User: How can a small helical binder cover a site built largely from greasy beta-strand side chains while also satisfying the polar groups among them? The target is a lipoyl-binding domain-containing protein from a Deltaproteobacteria bacterium, and the binder is a 67-residue minibinder.

Target sequence: MLQYNLKIGNNTKQIRADLDLESGKGTIETGDSKFQIGFQQITAGLYRLTVSGQAYNVRVDGNGKGKFIFVNGNTYSVEDVPPLKARPSRGKTILESPGEVTPPMPSVVVRVLVKEGDHVEKGQGLVVVTAMKMETTLKAPYSGTIRRINTAPEAKVMPGDILVEIEPEEQRHE

Starting binder: SNSIEELFKSLKKALEEGIPAEEALILAFMFAIIYAKETGNEEKIEEIAEEVLKEASKIIEEFEKNN

Computed backbone of the complex, before any changes:
């Protein structure tokens, strides 16, 4: 159960949320209004949100890149035509890197959680960055050994900067 | 492209299309929840939501001043 007091001009709005993360259902109260909310994962990184009968699709990758796609109450998704020059081979390579440790937006590094030579598991925190007063922990996209750390506290970093290089662990049955 | 900038652009567009400020705040909150889950920051969901809501509130205030 979450509660927030937000100042908008001379007014204060209270938001009270009761959300069950397992079921993806809940309610949000703000002022005299009460909204039924839901979210459902459709596939990796793609969610459907419902707010009192309005449906929204949200795509977020593992490092926080995402956007809303407005869908006016319909379940249909509209696939955008990719830019004409954006028809390369599928992905960069057949062995496309499963992900890079890069910030989702222009950020400042707060701290580095690992050292070169450390073993890390997929999902383990590597670097904490901040943007717009939000801290985001960038996580390992796969298990492996930290090969190189390309950043430091207080560094200004941009999307596409590779902050940590991980040597992948060979995939074996144990 | 920057996912947080895209969120706030989407919120501005929603306000321009007539979505009430209260619903825009709810959308920002729901994005913060999903953002926390997808980035592995579920333990910080309250802090993330607070910061996203603060920025959304500023956007709403500026929108209401300017139309």
């Amino acid at each position: 159960m979450l509660q927030y007091n937000l100042k908008i001009g001379n007014n204060t709005k209270q938001i009270r949320a009761d959300l069950d993360l397992e079921s993806g259902k809940g309610t949000i109260e703000t002022g005299d209004s009460k909204f039924q909310i839901g979210f459902q994962q459709i596939t990796a990184g793609l969610y459907r949100l419902t707010v009192s009968g309005q449906a929204y699709n949200v795509r977020v990758d593992g490092n926080g890149k995402g956007k809303f796609i407005f869908v006016n109450g319909n379940t249909y998704s509209v696939e955008d035509v990719p830019p004409l020059k954006a028809r390369p081979s599928r992905g960069k390579t057949i062995l496309e890197s499963p992900g890079e440790v890069t910030p989702p937006m222009p950020s400042v590094v707060v701290r580095v959680l690992v050292k070169e030579g450390d073993h890390v598991e997929k999902g383990q925190g590597l670097v904490v960055v901040t943007a717009m007063k939000m801290e985001t922990t960038l996580k390992a996209p796969y298990s492996g050994t930290i090969r190189r750390i390309n950043t430091a506290p207080e560094a200004k970093v941009m999307p596409g900067d590779i902050l940590v290089e991980i040597e992948p662990e060979e995939q074996r049955h144990e | 492209s920057n996912s947080i900038e895209e969120l706030f652009k989407s919120l501005k567009k929603a306000l321009e299309e007539g979505i009430p400020a209260e619903e825009a705040l709810i959308l920002a909150f729901m994005f913060a929840i999903i953002y926390a889950k997808e980035t592995g920051n579920e333990e910080k969901i309250e802090e993330i939501a607070e910061e996203v809501l603060k920025e959304a509130s500023k956007i709403i205030e500026e929108f209401e001043k300017n139309n």

Advisor: Every structure and outcome here reflects a prediction model's view of the interface, not a laboratory measurement. Edits always name binder residues, and each candidate is compared with the parent, the best design so far.

User: Glu22 forms a salt bridge with target Lys13 and rests on Thr30, Ser1 grazes target Lys65, and Ser10 has no steady partner. With Ser1Trp, Ser10Val and Glu22Thr, would binding suffer?

Advisor: Yes, predicted binding suffers badly, and no reliable pose emerges. Threonine cannot keep the salt bridge, a plausible cause, though the other edits may contribute.

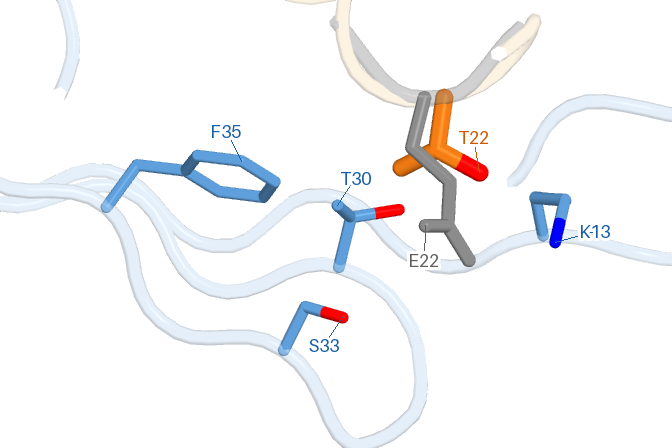
Glu22Thr on the parent's pose near target Lys13, Thr30 and Phe35, with the old side chain gray, the new one orange and target residues blue. In every panel, a dashed line is a polar contact in that particular model; the text counts only contacts that most of the models share.

User: Glu46 touches target Leu2 and makes a backbone hydrogen bond to Tyr4, while Ser57 meets target Ile8. Is Glu46Ala with Ser57Arg beneficial, detrimental or neutral?

Advisor: Detrimental, by prediction, and the placement becomes uncertain. Alanine keeps its backbone, so lost side-chain packing or a bulky arginine crowding Ile8 seems likelier than a lost hydrogen bond.

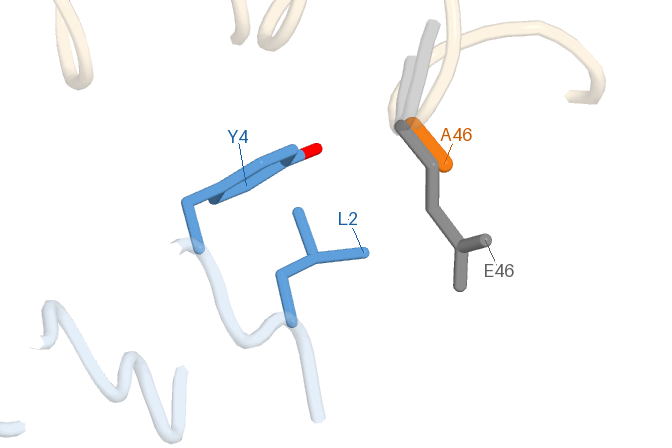
Glu46Ala beside target Leu2 and Tyr4.

User: Leu25 lies against target Leu6 and Ile15. Glu38 hydrogen-bonds to target Tyr47 and touches Val60, and Ile48 brushes target Met134. Would Leu25Val, Glu38Tyr and Ile48Gln compromise the hold?

Advisor: Yes, the computed hold is far weaker, with no dependable pose. Valine may fall short of its nonpolar partners, and tyrosine may fit poorly where the carboxylate meets Tyr47.

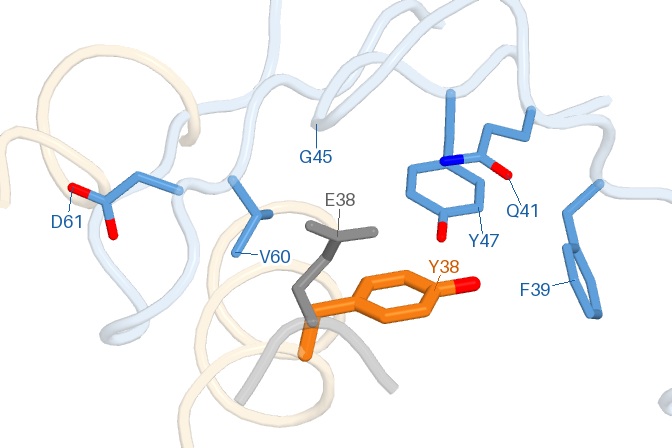
Glu38Tyr on the parent's pose near target Tyr47 and Val60.

User: Met30 sits among target Ile37, Phe39 and Leu49, and Glu61 touches target Ile8 and Gly9. What is the binding consequence of Met30Lys with Glu61Asp?

Advisor: Greatly reduced predicted binding, without a settled pose. Burying lysine's charge among those hydrocarbons is probably costly, although the shorter acid at 61 is not tested separately.

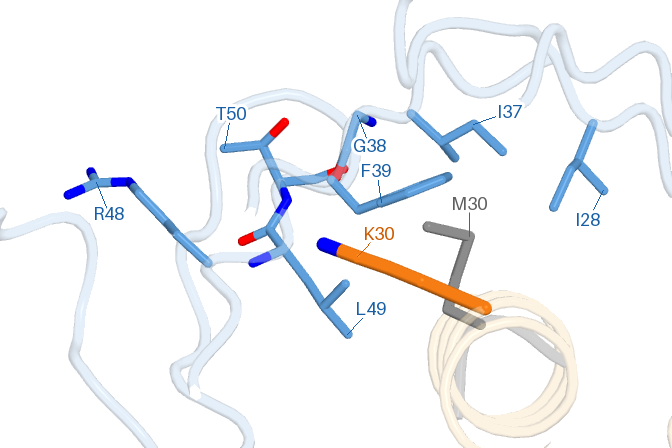
Met30Lys on the parent's pose among target Ile37, Phe39 and Leu49.

User: Thr39 skims target Gly62, Asn63 and Gly64, Gly40 has no steady contact, and Glu50 leans on target Tyr4. Are Thr39Gln, Gly40Ser and Glu50Val harmful or helpful?

Advisor: Very harmful in the prediction, which finds no convincing placement. The contacts explain little here. The loop may need glycine's flexibility, or valine may cover Tyr4 poorly.

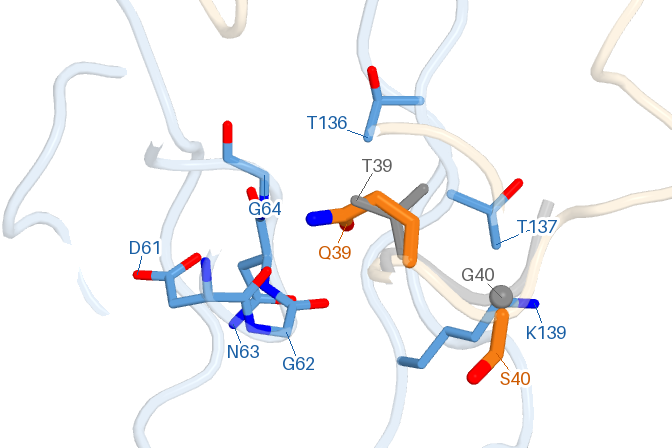
Thr39Gln and Gly40Ser on the parent's pose near target Gly62, Asn63 and Gly64.

User: Phe29 nestles against target Leu2, Tyr4, Ala17 and Ile28, while Ser1 grazes target Lys65. Is the binder worse after Ser1Asp and Phe29Tyr?

Advisor: No, it is predicted to bind about the same. Tyr29 keeps Tyr4, Ala17 and Ile28 but loses Leu2, and Asp1 has no steady partner. The retained ring probably does much the same job. The parent remains the starting design.

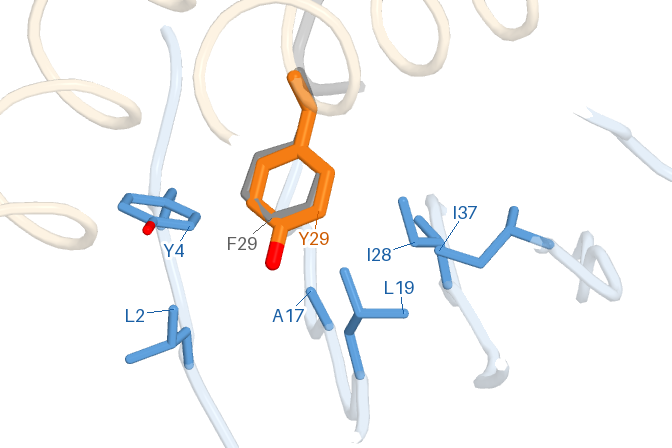
Phe29Tyr among target Leu2, Tyr4, Ala17 and Ile28.

User: Leu27 rests on target Tyr56, and Val52 has no lasting target contact. Would binding suffer with Leu27Lys and Val52Asn?

Advisor: Yes, severely, according to the model, which cannot place the binder with confidence. Lysine may be a poor substitute for leucine against the aromatic ring, and asparagine could also destabilize the binder's helix.

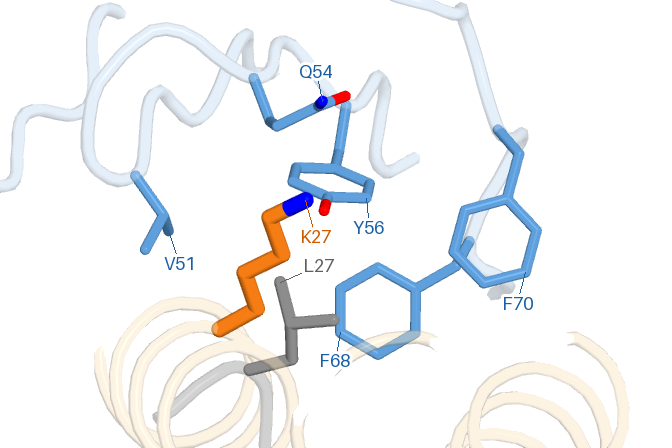
Leu27Lys on the parent's pose near target Val51, Tyr56 and Phe68.

User: Glu38 hydrogen-bonds to target Tyr47, and Glu61 lies by target Ile8 and Gly9. Which label fits Glu38Leu with Glu61Gln: beneficial, detrimental or neutral?

Advisor: Detrimental is the prediction, with no trustworthy pose. Leucine cannot hydrogen-bond to Tyr47. Together with the tyrosine candidate, this suggests a preference for glutamate at 38, though neither edit comes alone.

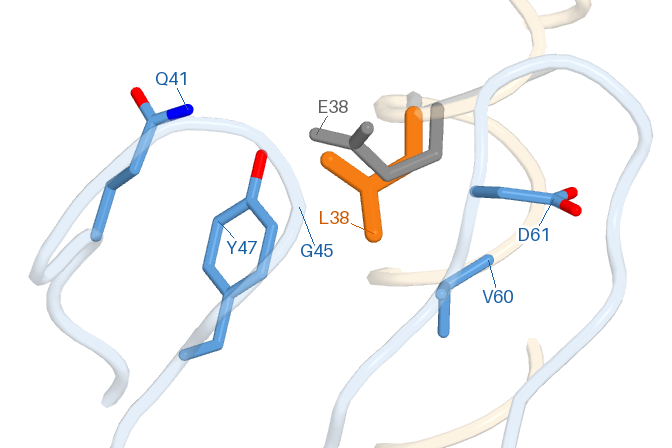
Glu38Leu on the parent's pose near target Tyr47 and Val60.

User: Leu27 covers target Tyr56, and Glu50 meets target Tyr4. Would Leu27Ala and Glu50Asp loosen the binder's grip?

Advisor: Yes, the expected grip is much looser and the pose unresolved. Both edits shorten a side chain that reaches a tyrosine. As with the earlier lysine, losing leucine's nonpolar bulk at 27 may matter.

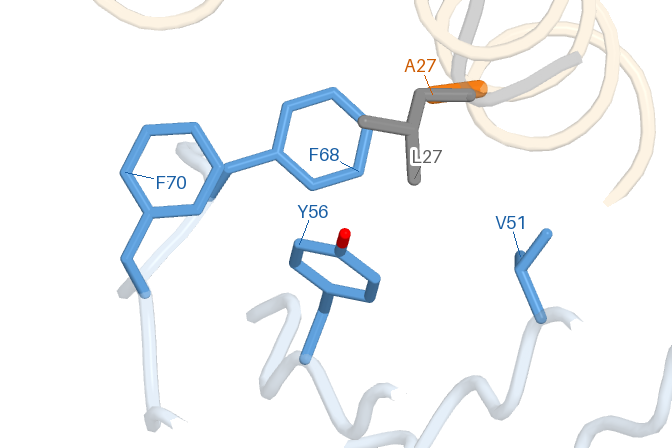
Leu27Ala on the parent's pose near target Val51 and Tyr56.

User: Ile26 fits against target Ile28, Phe35 and Val51, and Phe31 touches target Val58. How would you summarize Ile26Leu with Phe31His?

Advisor: Reduced predicted binding, with an uncertain pose. Leucine branches farther from the backbone than isoleucine and may fit less well, while histidine brings polarity to a greasy patch. Either could be responsible.

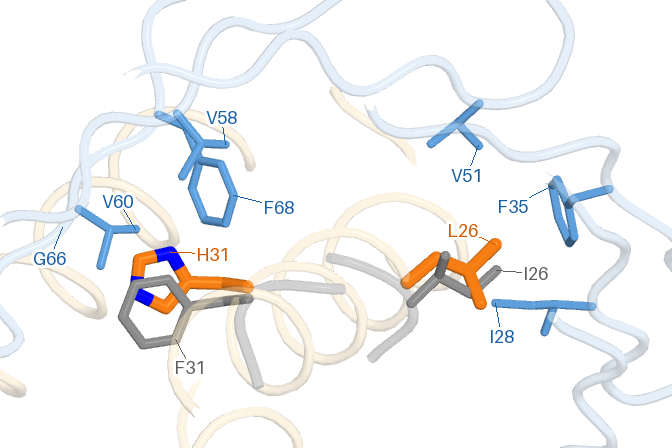
Ile26Leu and Phe31His near target Ile28, Phe35, Val51 and Val58.

User: Ile26 contacts target Ile28, Phe35 and Val51, and Met30 contacts target Ile37, Phe39 and Leu49. Do Ile26Val and Met30Leu harm or help the complex?

Advisor: They are predicted to help. Val26 keeps the same partners, and Leu30 keeps Ile37 and Leu49 but gives up Phe39. Binder Leu53 also loses target Ile15, so added contacts do not explain the gain. Perhaps valine preserves the useful beta branch while leucine offers a less flexible nonpolar filling. Both edits pass into the new parent.

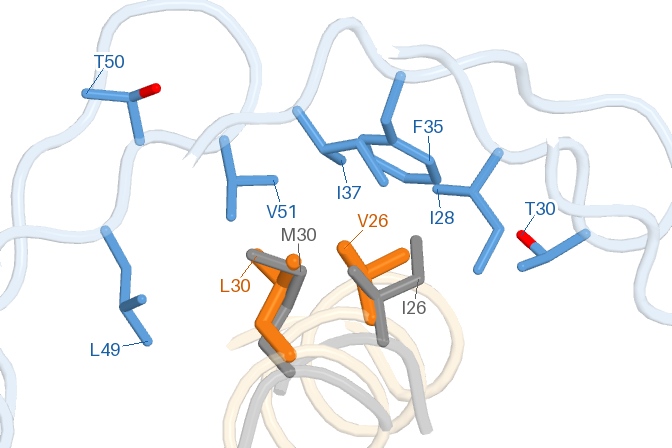
Ile26Val and Met30Leu against target Ile28, Phe35, Ile37, Leu49 and Val51.

User: In this parent, Ile19 has no steady partner. Glu22 pairs with target Lys13 and touches Thr30 and Phe35, and Asn41 hydrogen-bonds to the backbone of target Glu135. Do Ile19Lys, Glu22Asp and Asn41His make a worse binder?

Advisor: No, it is predicted to bind better. Lys19 gains a hydrogen bond to target Tyr56, Asp22 keeps the salt bridge and packing, and His41 loses the backbone bond. Binder Leu53 regains target Ile15. The new polar contact and preserved charge plausibly help, but no edit is isolated. All three are carried forward.

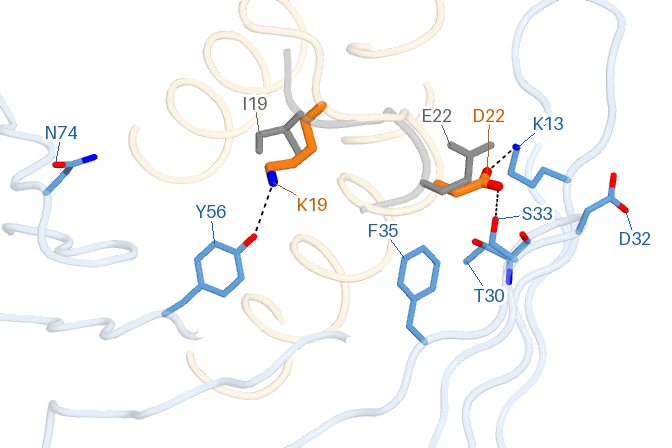
Glu22Asp and Ile19Lys near target Lys13, Thr30, Phe35 and Tyr56.

User: Ile34 now touches target Phe39, Tyr47, Leu49 and Val58, and Lys37 lies along target Phe39 and Tyr47. Would binding suffer with Ile34Val and Lys37Ile?

Advisor: No, modelled binding improves. Val34 lets go of Val58 but keeps the rest, and Ile37 touches only Phe39. Nearby, binder Phe29 gains target Ile37 and binder Glu38 gains target Gly45, while some other contacts drop away. An uncharged neighbor may suit Phe39, and the smaller valine may let the helix settle. Both edits join the parent.

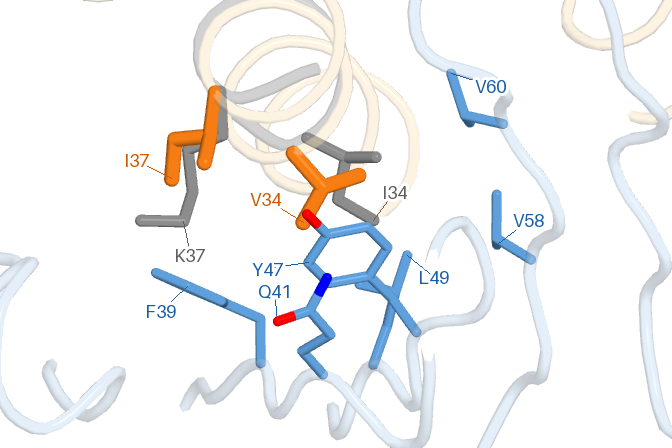
Ile34Val and Lys37Ile beside target Phe39, Tyr47, Leu49 and Val58.

User: Ser3 bonds to the backbone of target Gly64 through both its backbone and its hydroxyl, and touches Lys65 and Gly66. Ile33 meets target Leu19 and Phe39. Is Ser3Ala with Ile33Val beneficial, detrimental or neutral?

Advisor: Neutral, as computed. Ala3 keeps the backbone bond and touches target Val60 and Gly66, while Val33 retains both partners. The hydroxyl and the extra methyl seem dispensable, or small shifts elsewhere compensate. Neither edit is kept.

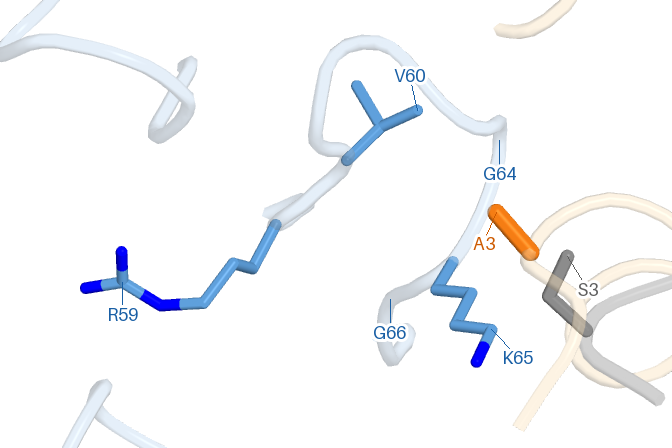
Ser3Ala near target Val60, Gly64, Lys65 and Gly66.

User: Val26 sits against target Ile28, Phe35 and Val51, Gly40 has no steady partner, and Leu53 covers target Tyr4 and Leu6. Would Val26Leu, Gly40Leu and Leu53Pro compromise the hold?

Advisor: Yes, the predicted hold weakens sharply, and no credible pose remains. Proline probably disrupts the third helix. The edits at 26 and 40 echo earlier setbacks, but the proline makes them hard to judge.

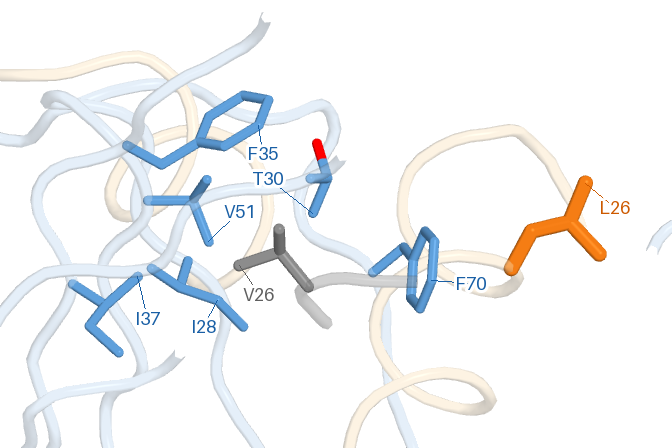
Val26Leu on the parent's pose among target Ile28, Phe35 and Val51.

User: Tyr35 only brushes target Val60, Gly64, Pro104 and Met105, and Ser57 touches target Ile8. What do Tyr35Glu and Ser57Gly mean for binding?

Advisor: Much weaker predicted binding, in a shifted pose. Glu35 has no steady contact and Gly57 hardly reaches Ile8. Binder Leu25 trades target Leu6 for Ile15, and binder Val34 loses target Leu49. Glycine may loosen its helix, or the tyrosine may support the binder's own fold.

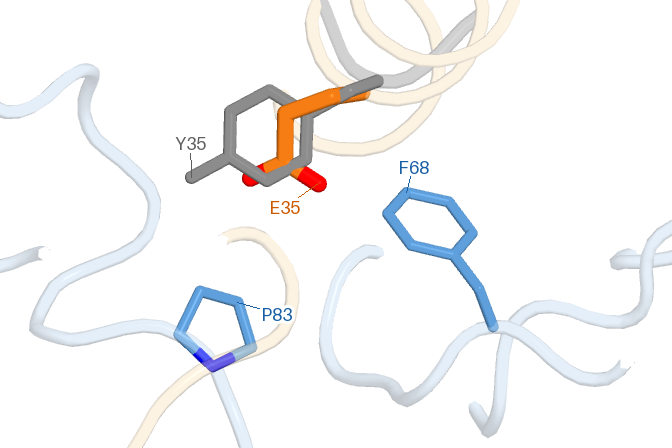
Tyr35Glu, with the old binder laid onto the new pose, near target Phe68 and Pro83.

User: Asp22 pairs with target Lys13, hydrogen-bonds to Thr30 and Ser33, and touches Phe35. Glu46 meets target Leu2 and makes a backbone bond to Tyr4. Are Asp22Pro and Glu46Leu harmful or helpful?

Advisor: Strongly harmful by prediction, leaving the placement unresolved. Proline, like threonine earlier, removes the charge that both glutamate and aspartate offer Lys13. That is a likely cause, though replacing Glu46 also accompanies an earlier decline.

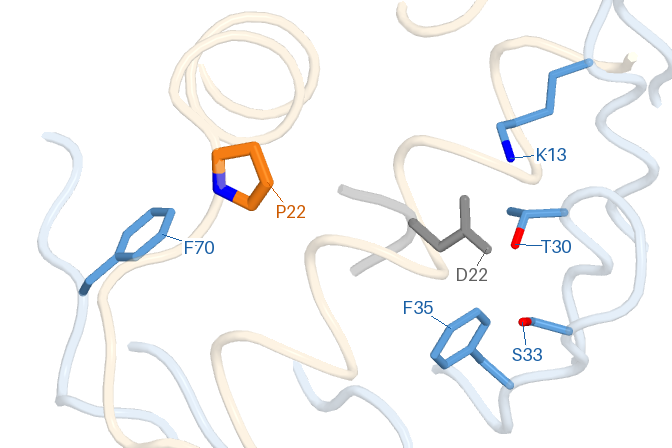
Asp22Pro on the parent's pose near target Lys13, Thr30 and Ser33.

User: Leu7 rests on target Phe68, and Phe31 spans target Val58, Val60 and Phe68. Is the binder worse than the parent after Leu7Lys and Phe31Ile?

Advisor: Yes, it is predicted to bind far worse, and the pose moves. Lys7 has no steady contact, Ile31 keeps only Phe68, and binder Lys19 loses its bond to target Tyr56. Both edits probably thin the nonpolar cover here. Like histidine earlier, isoleucine seems a poor stand-in for the phenyl ring.

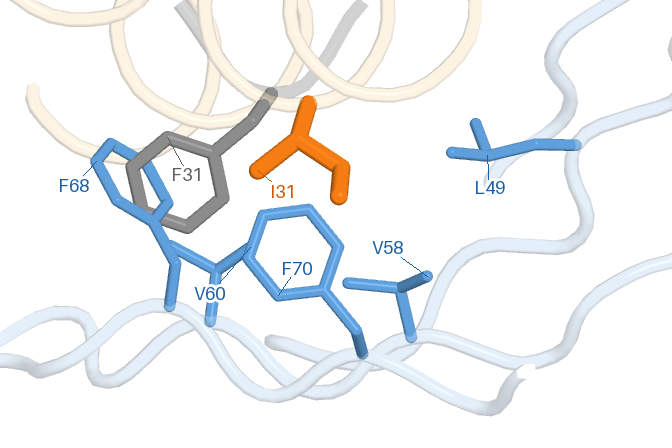
Phe31Ile near target Val58, Val60 and Phe68.

User: Which design is best overall, and what does this target want from a binder?

Advisor: The best carries Ile19Lys, Glu22Asp, Ile26Val, Met30Leu, Ile34Val, Lys37Ile and Asn41His. Its modelled interface is confident, and it is predicted to bind far better than the starting design.

Final binder: SNSIEELFKSLKKALEEGKPADEALVLAFLFAIVYAIETGHEEKIEEIAEEVLKEASKIIEEFEKNN

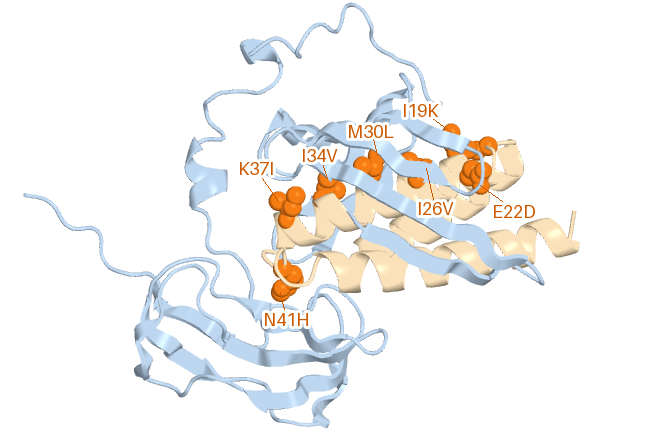
The whole final complex, with the target pale blue, the binder pale orange and side chains that differ from the start as orange spheres.

The predictions favor a nonpolar second helix laid across the target's strands, with modest aliphatic side chains at binder positions 26, 30, 33, 34 and 37. Valine suits 26 beside target Ile28, Phe35 and Val51, and leucine suits 30 beside target Ile37 and Leu49. They also favor an aromatic ring at 29, phenylalanine at 31, and leucine at 7, 25, 27 and 53.

Around that core, the favored polar groups are an acid at binder position 22 for target Lys13, glutamate at 38 for target Tyr47, and lysine at 19 for target Tyr56. Binder Glu46, Glu50, Ser57 and Glu61 seem worth retaining along the strand running from target Leu2 to Gly9.

Because the edits come in groups, individual preferences remain inferences. The predictions argue against lysine at binder positions 7, 27 and 30, leucine at 26, losing the acid at 22 or 38, replacing loop Gly40, and putting proline or glycine into the third helix.